Interviewer: The target is a bacterial integron gene cassette protein.

Target sequence: MTRPISSIEATVLENAVRIGAVGNLSPETVASIRQLSVTATCKCGCATVWFGPKGDAAKGSIAAEACGTWNGVTIDIIVWCTDGQIVGLEVVGAGKVGLPDPTSVRSMEQWFQAP

Starting minibinder: NIEVQFRKDRINIRIGKGKVIEIKAKAGTFGNRGKSHEVRKEIKSKLEKVKTAEELKEVLEEIKELLLNQ

In silico complex, binder last:
Amino acid sequence: MTRPISSIEATVLENAVRIGAVGNLSPETVASIRQLSVTATCKCGCATVWFGPKGDAAKGSIAAEACGTWNGVTIDIIVWCTDGQIVGLEVVGAGKVGLPDPTSVRSMEQWFQAP
Amino acid sequence: NIEVQFRKDRINIRIGKGKVIEIKAKAGTFGNRGKSHEVRKEIKSKLEKVKTAEELKEVLEEIKELLLNQ
Repeated sequence: MTRPISSIEATVLENAVRIGAVGNLSPETVASIRQLSVTATCKCGCATVWFGPKGDAAKGSIAAEACGTWNGVTIDIIVWCTDGQIVGLEVVGAGKVGLPDPTSVRSMEQWFQAP
Repeated sequence: NIEVQFRKDRINIRIGKGKVIEIKAKAGTFGNRGKSHEVRKEIKSKLEKVKTAEELKEVLEEIKELLLNQ
């Protein structure tokens, strides 16, 4: 199944890239986030989504890492890329987690150092 | 309150406001997307359950063993 990226997914992804970049995504790739198509979701039921023709089989490297809050719980946000293209928006928590509040996105360093 | 940060070759666990415990991991453990997802989730789940200092000690050993077996 394929669907457009949602507005909330796109905002989380944009914020994570802006705040937590650890790789080099071109400005063109960042500007195209809202044109991404979701081609796979996570079997565990979390809000992780994958983009592009290989879906959840795409290999990649981490382009950005950040943290956010979902239902009062801190979760990890990971942006995956392959060949300069964004292939995934991954969210990870202690169990099944949804998309974090886009305004809660923080850098890994900012999050870990805050009391 | 217990928080965890995942790095290339280690994790850092912050307990309360100041104490940080470092546990070594093989390089690449958190760069493989499928393996990374499961390992991160398991570590967060183990830490979420900790209520006492004795439980923390046990969970830290479990995490250490988990990361050695990656």

Designer: Every structure and binding effect discussed here is predicted, and none is measured.

Interviewer: What happens with tyrosine in place of Gln5 and threonine in place of Arg14, on the binder's first and second strands?

Designer: Computed binding goes down. Position 5 shifts from target Phe112 to Met108 and Trp111. Threonine also touches Trp111, but lacks arginine's hydrogen bonds to the backbone of target Phe112 and Ala114. Either edit could be responsible.

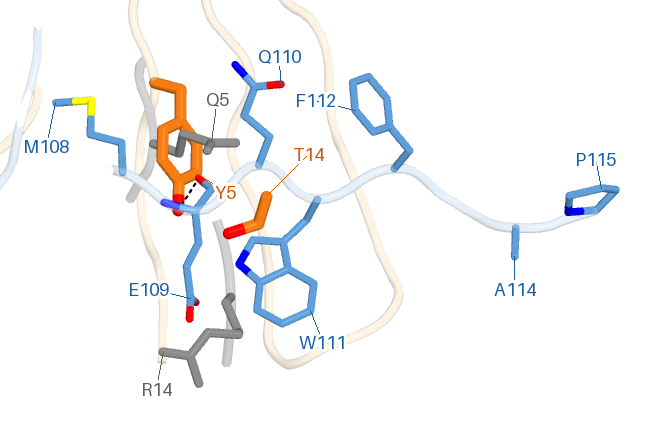
Tyrosine in place of Gln5 and threonine in place of Arg14 near target Trp111 and Phe112, with old side chains gray, new ones orange and target residues blue. Dashes in these pictures mark polar contacts in a single prediction; the description keeps to bonds found in a majority of the models.

Interviewer: And serine in place of Arg40, on the binder's first helix?

Designer: This variant scores below the parent, the best design so far. Arginine forms salt bridges with target Glu65 and Asp76 and lies against Ile78 and Val92. Serine only grazes Val92, suggesting that this acidic patch needs length and positive charge.

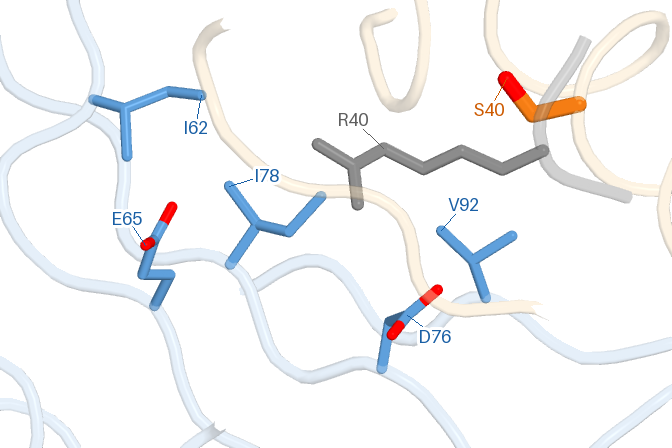
Serine in place of Arg40, near target Glu65, Asp76 and Val92.

Interviewer: What about tryptophan in place of Phe6, on the first strand?

Designer: Computed binding is essentially unchanged, so the parent stays. Phenylalanine skims target Glu65 and Asp76, whereas tryptophan hydrogen-bonds to Asp76, touches Ile78 and bonds to Glu65 through its own backbone. The extra contacts bring no evident benefit.

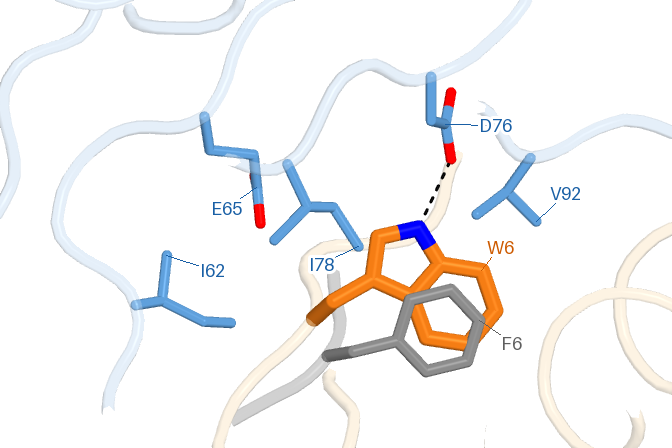
Tryptophan in place of Phe6 near target Asp76 and Ile78, with the parent overlaid on the new pose.

Interviewer: Alanine in place of Gly31, in a loop, with proline in place of Arg33, on the first helix?

Designer: That scores above the parent, and both edits carry forward. Glycine hardly reaches target Gly60, while alanine makes a backbone-to-backbone hydrogen bond with it. Proline loses arginine's hydrogen bond to target Ala58 but nestles against Trp50, Ala58, Lys59 and Trp80. Both edits restrict the backbone and may steady this segment, though their effects cannot be separated.

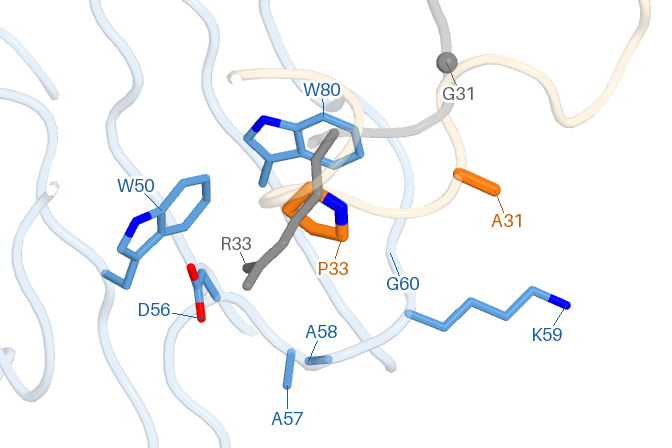
Alanine in place of Gly31 and proline in place of Arg33, near target Trp50, Gly60 and Trp80.

Interviewer: How about alanine in place of Arg7, on the first strand, and phenylalanine in place of Lys44, on the helix?

Designer: Computed binding goes down sharply. Alanine gives up arginine's salt bridges to target Glu65 and Glu109. Phenylalanine still touches target Asp76 and Val92, but loses lysine's salt bridge and hydrogen bond to them. Removing positive charges from this acidic surface is a plausible cause.

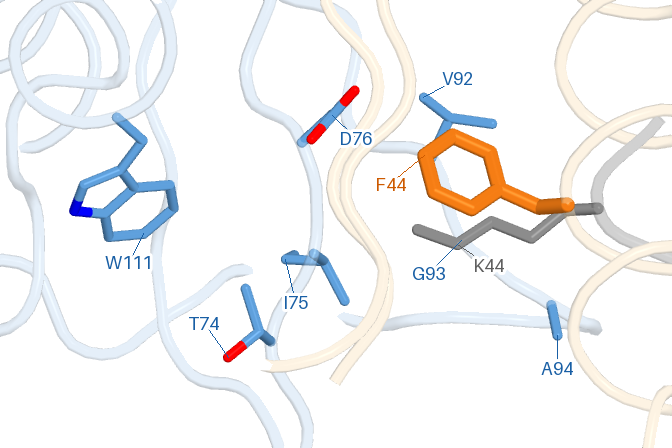
Phenylalanine in place of Lys44, near target Asp76, Val92 and Gly93.

Interviewer: Glutamate in place of Pro33 and tyrosine in place of His37, both on the helix?

Designer: The pair scores far below the parent. It removes proline's fit against target Trp50 and Trp80, and histidine's hydrogen bond to Glu90. The variant cannot be placed reliably, so its new contacts are unknown.

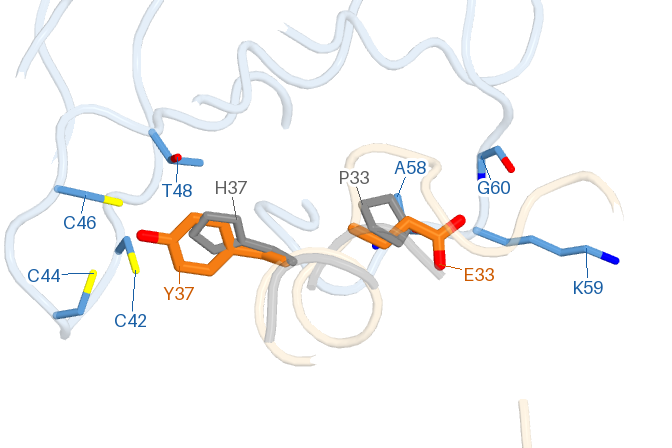
Glutamate in place of Pro33 and tyrosine in place of His37, overlaid on the parent's pose near target Thr48 and Ala58.

Interviewer: What does methionine in place of Gln5 do on the first strand?

Designer: Computed binding goes up, making this the new parent. Glutamine's hydrogen bond to the backbone of target Met108 and its Phe112 contact disappear, but methionine keeps touching Met108 and Trp111 and also reaches Thr74, Ile75 and Asp76. A flexible, nonpolar chain seems to fill this space better.

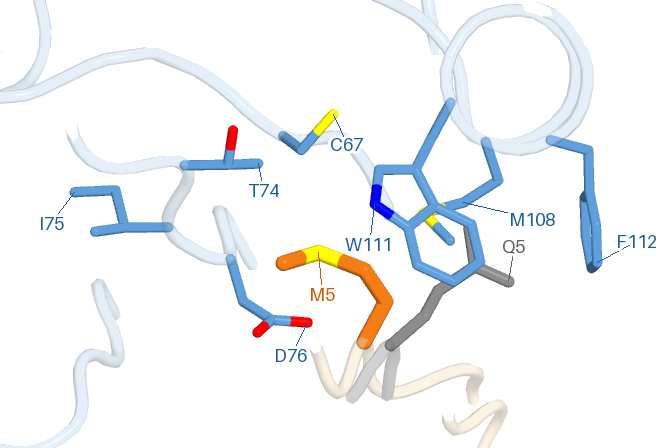
Methionine in place of Gln5, near target Ile75, Met108 and Trp111.

Interviewer: And tyrosine in place of Lys8, in a binder loop?

Designer: It scores below the parent. Tyrosine preserves the contacts with target Ile62 and Glu65, but loses lysine's packing and hydrogen bond at Val22. Some helix contacts also vanish, so the cost may extend beyond the loop.

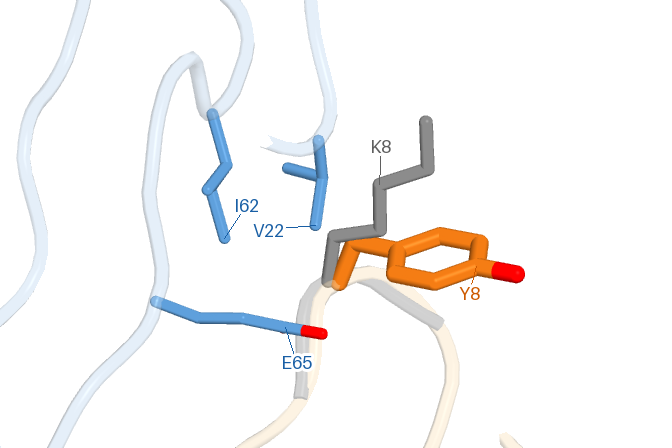
Tyrosine in place of Lys8, near target Val22, Ile62 and Glu65.

Interviewer: Glutamine in place of both Asn12, on the second strand, and Glu48, on the helix?

Designer: The variant scores about level with the parent, and neither edit is kept. Position 12 retains target Trp111 but lets go of Phe112, while position 48 rests on target Ala94 with or without its charge.

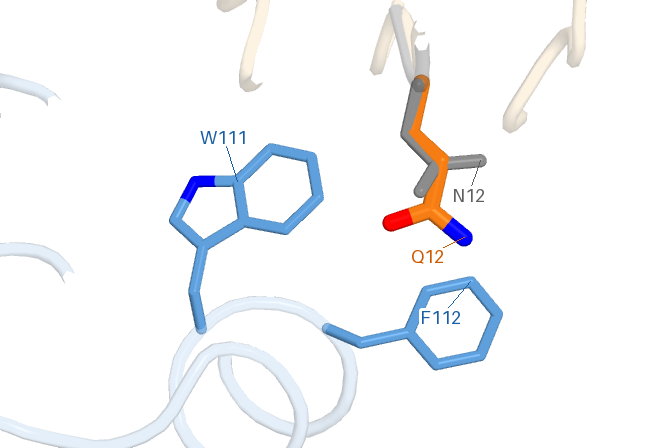
Glutamine in place of Asn12, near target Trp111 and Phe112.

Interviewer: What about isoleucine in place of Arg14, on the second strand, with tyrosine in place of Ser45, on the helix?

Designer: Computed binding goes down. Tyrosine meets target Ala94 more fully than serine does, and isoleucine touches Trp111 and Phe112, but arginine's hydrogen bond to the Trp111 backbone is gone. As with threonine earlier, losing that kind of bond may matter, though neither variant isolates it.

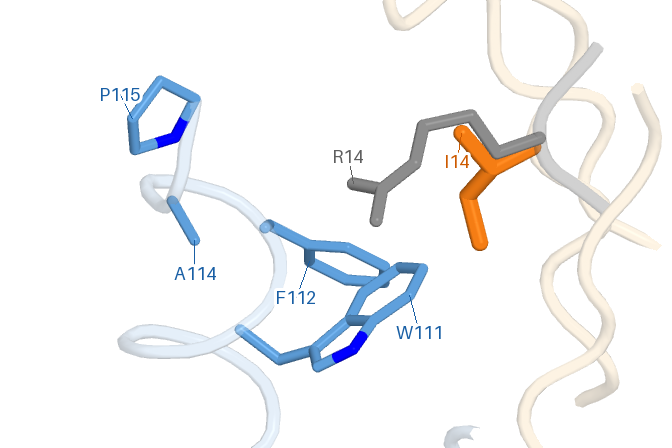
Isoleucine in place of Arg14, near target Trp111, Phe112 and Pro115.

Interviewer: Lysine in place of Arg40, on the helix?

Designer: Computed binding holds steady, and arginine stays. In this parent, arginine pairs with target Glu90 and lies along Ile78 and Val92. Lysine does the same, which, alongside the serine result, suggests that either long, positive side chain serves.

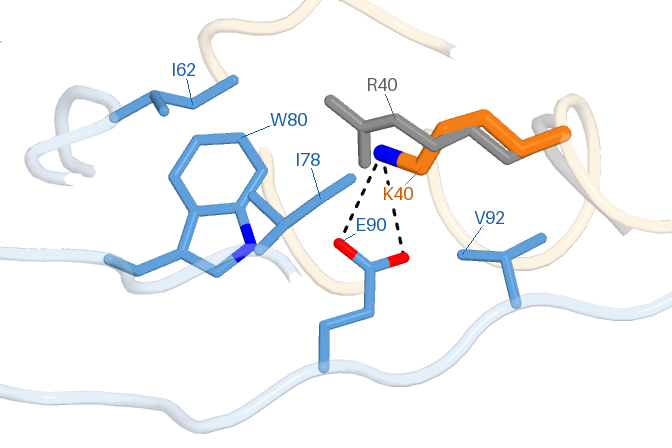
Lysine in place of Arg40, near target Ile78, Glu90 and Val92.

Interviewer: How about leucine in place of Phe6, on the first strand, and aspartate in place of Asn32, in a loop?

Designer: Together they score far below the parent. Position 6 keeps its backbone hydrogen bond to target Asp76 and adds Val92, while binder Met5 loses target Ile75 and Asp76. Like asparagine, aspartate only brushes target Asp56. Their like charges might repel, but the contacts don't clearly explain so large a drop.

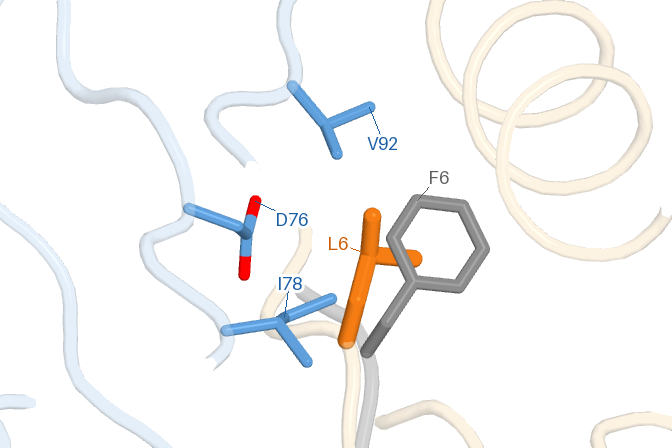
Leucine in place of Phe6, near target Asp76, Ile78 and Val92.

Interviewer: And lysine in place of His37, on the helix?

Designer: Computed binding goes down steeply. Histidine sits against target Thr48 and Glu90 and hydrogen-bonds to both, whereas lysine merely touches Glu90. The ring's shape and bonding geometry apparently matter more here than positive charge.

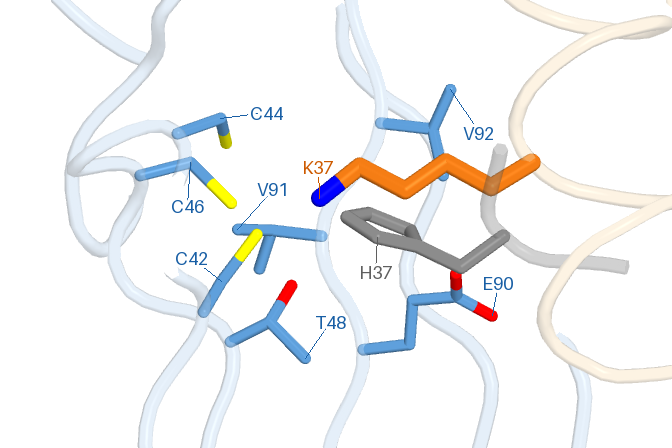
Lysine in place of His37, near target Thr48 and Glu90.

Interviewer: Alanine in place of Val4, on the first strand, with phenylalanine in place of Val20, on the third?

Designer: This scores above the parent, and both edits are kept. Position 4 has little target contact either way. At position 20, valine reaches only target Phe112, while phenylalanine also meets Trp111. Broader aromatic packing could explain the gain, but alanine may contribute too.

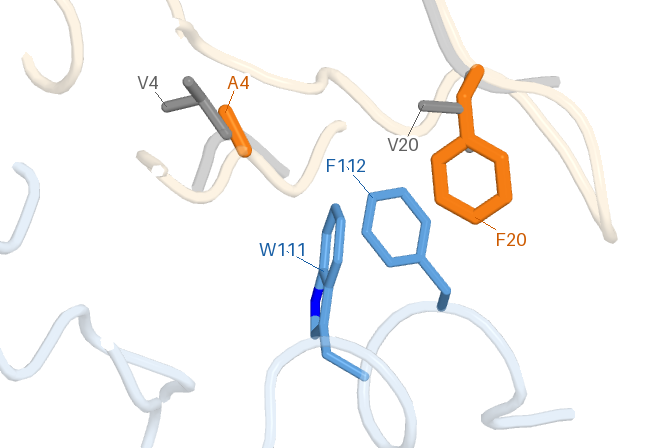
Alanine in place of Val4 and phenylalanine in place of Val20, near target Trp111 and Phe112.

Interviewer: What does tyrosine in place of Ser36 do on the helix?

Designer: It scores below the parent. Serine tucks against target Trp80, whereas tyrosine finds no lasting contact. The ring may be too bulky for that spot.

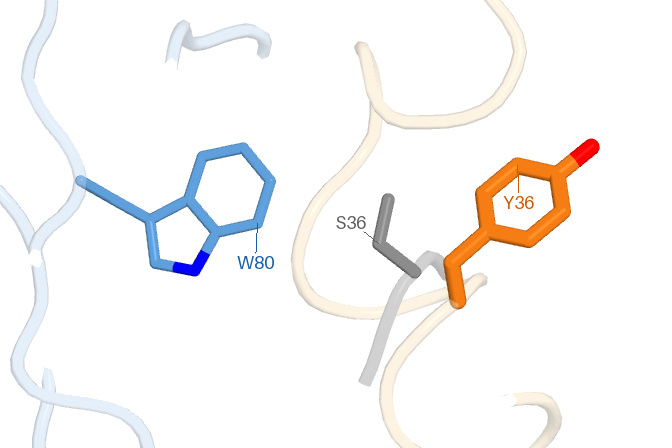
Tyrosine in place of Ser36, near target Trp80.

Interviewer: Leucine in place of Glu3 and methionine in place of Asn12, on the first and second strands?

Designer: Computed binding goes down by a wide margin. Leucine touches target Trp111 but cannot make glutamate's hydrogen bonds to it and Thr74. Methionine keeps only target Phe112 of asparagine's partners, and binder Met5 loses target Thr74, Ile75 and Asp76. The lost bonds may help seat the strand, though either edit could matter.

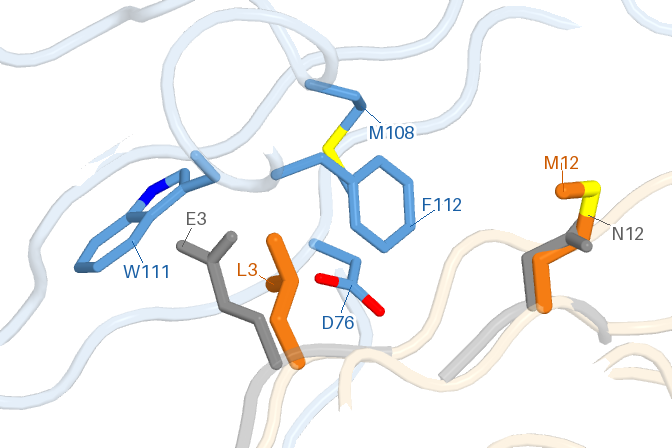
Leucine in place of Glu3 and methionine in place of Asn12 near target Trp111 and Phe112, with the parent overlaid on the new pose.

Interviewer: Which design comes out best overall?

Designer: The one carrying Ala4, Met5, Phe20, Ala31 and Pro33. It scores far above the start, and its interface is predicted with confidence.

Final sequence: NIEAMFRKDRINIRIGKGKFIEIKAKAGTFANPGKSHEVRKEIKSKLEKVKTAEELKEVLEEIKELLLNQ

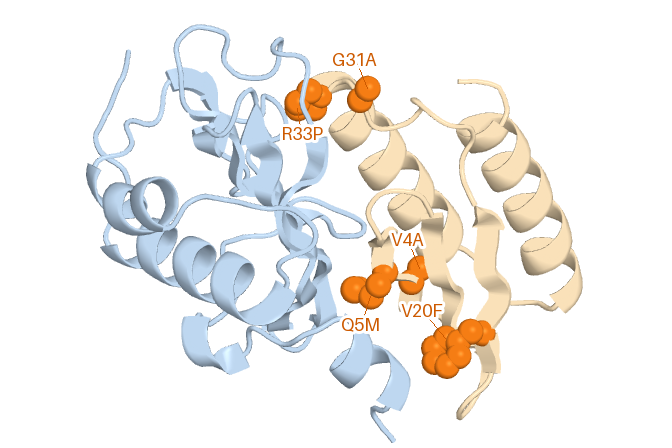
The final complex, with the target pale blue, the binder pale orange and side chains that differ from the start as orange spheres.

Interviewer: So what does this target want from a binder?

Designer: On the binder's strands, the predictions favor flexible, nonpolar Met5 between target Ile75 and Trp111. Paired edits also point, less firmly, to an aromatic ring at position 20, hydrogen-bonding side chains at 3 and 14, and positive charge at 7. In the loops, Lys8 and Ala31 appear suitable.

Along the helix, they favor Pro33 and a small residue at 36 against target Trp80, histidine at 37 bonding to target Glu90, arginine or lysine at 40, and probably lysine at 44 for target Asp76. They argue against trading these salt bridges and hydrogen bonds for nonpolar contact, placing tyrosine at 8 or 36, or treating lysine as a substitute for His37.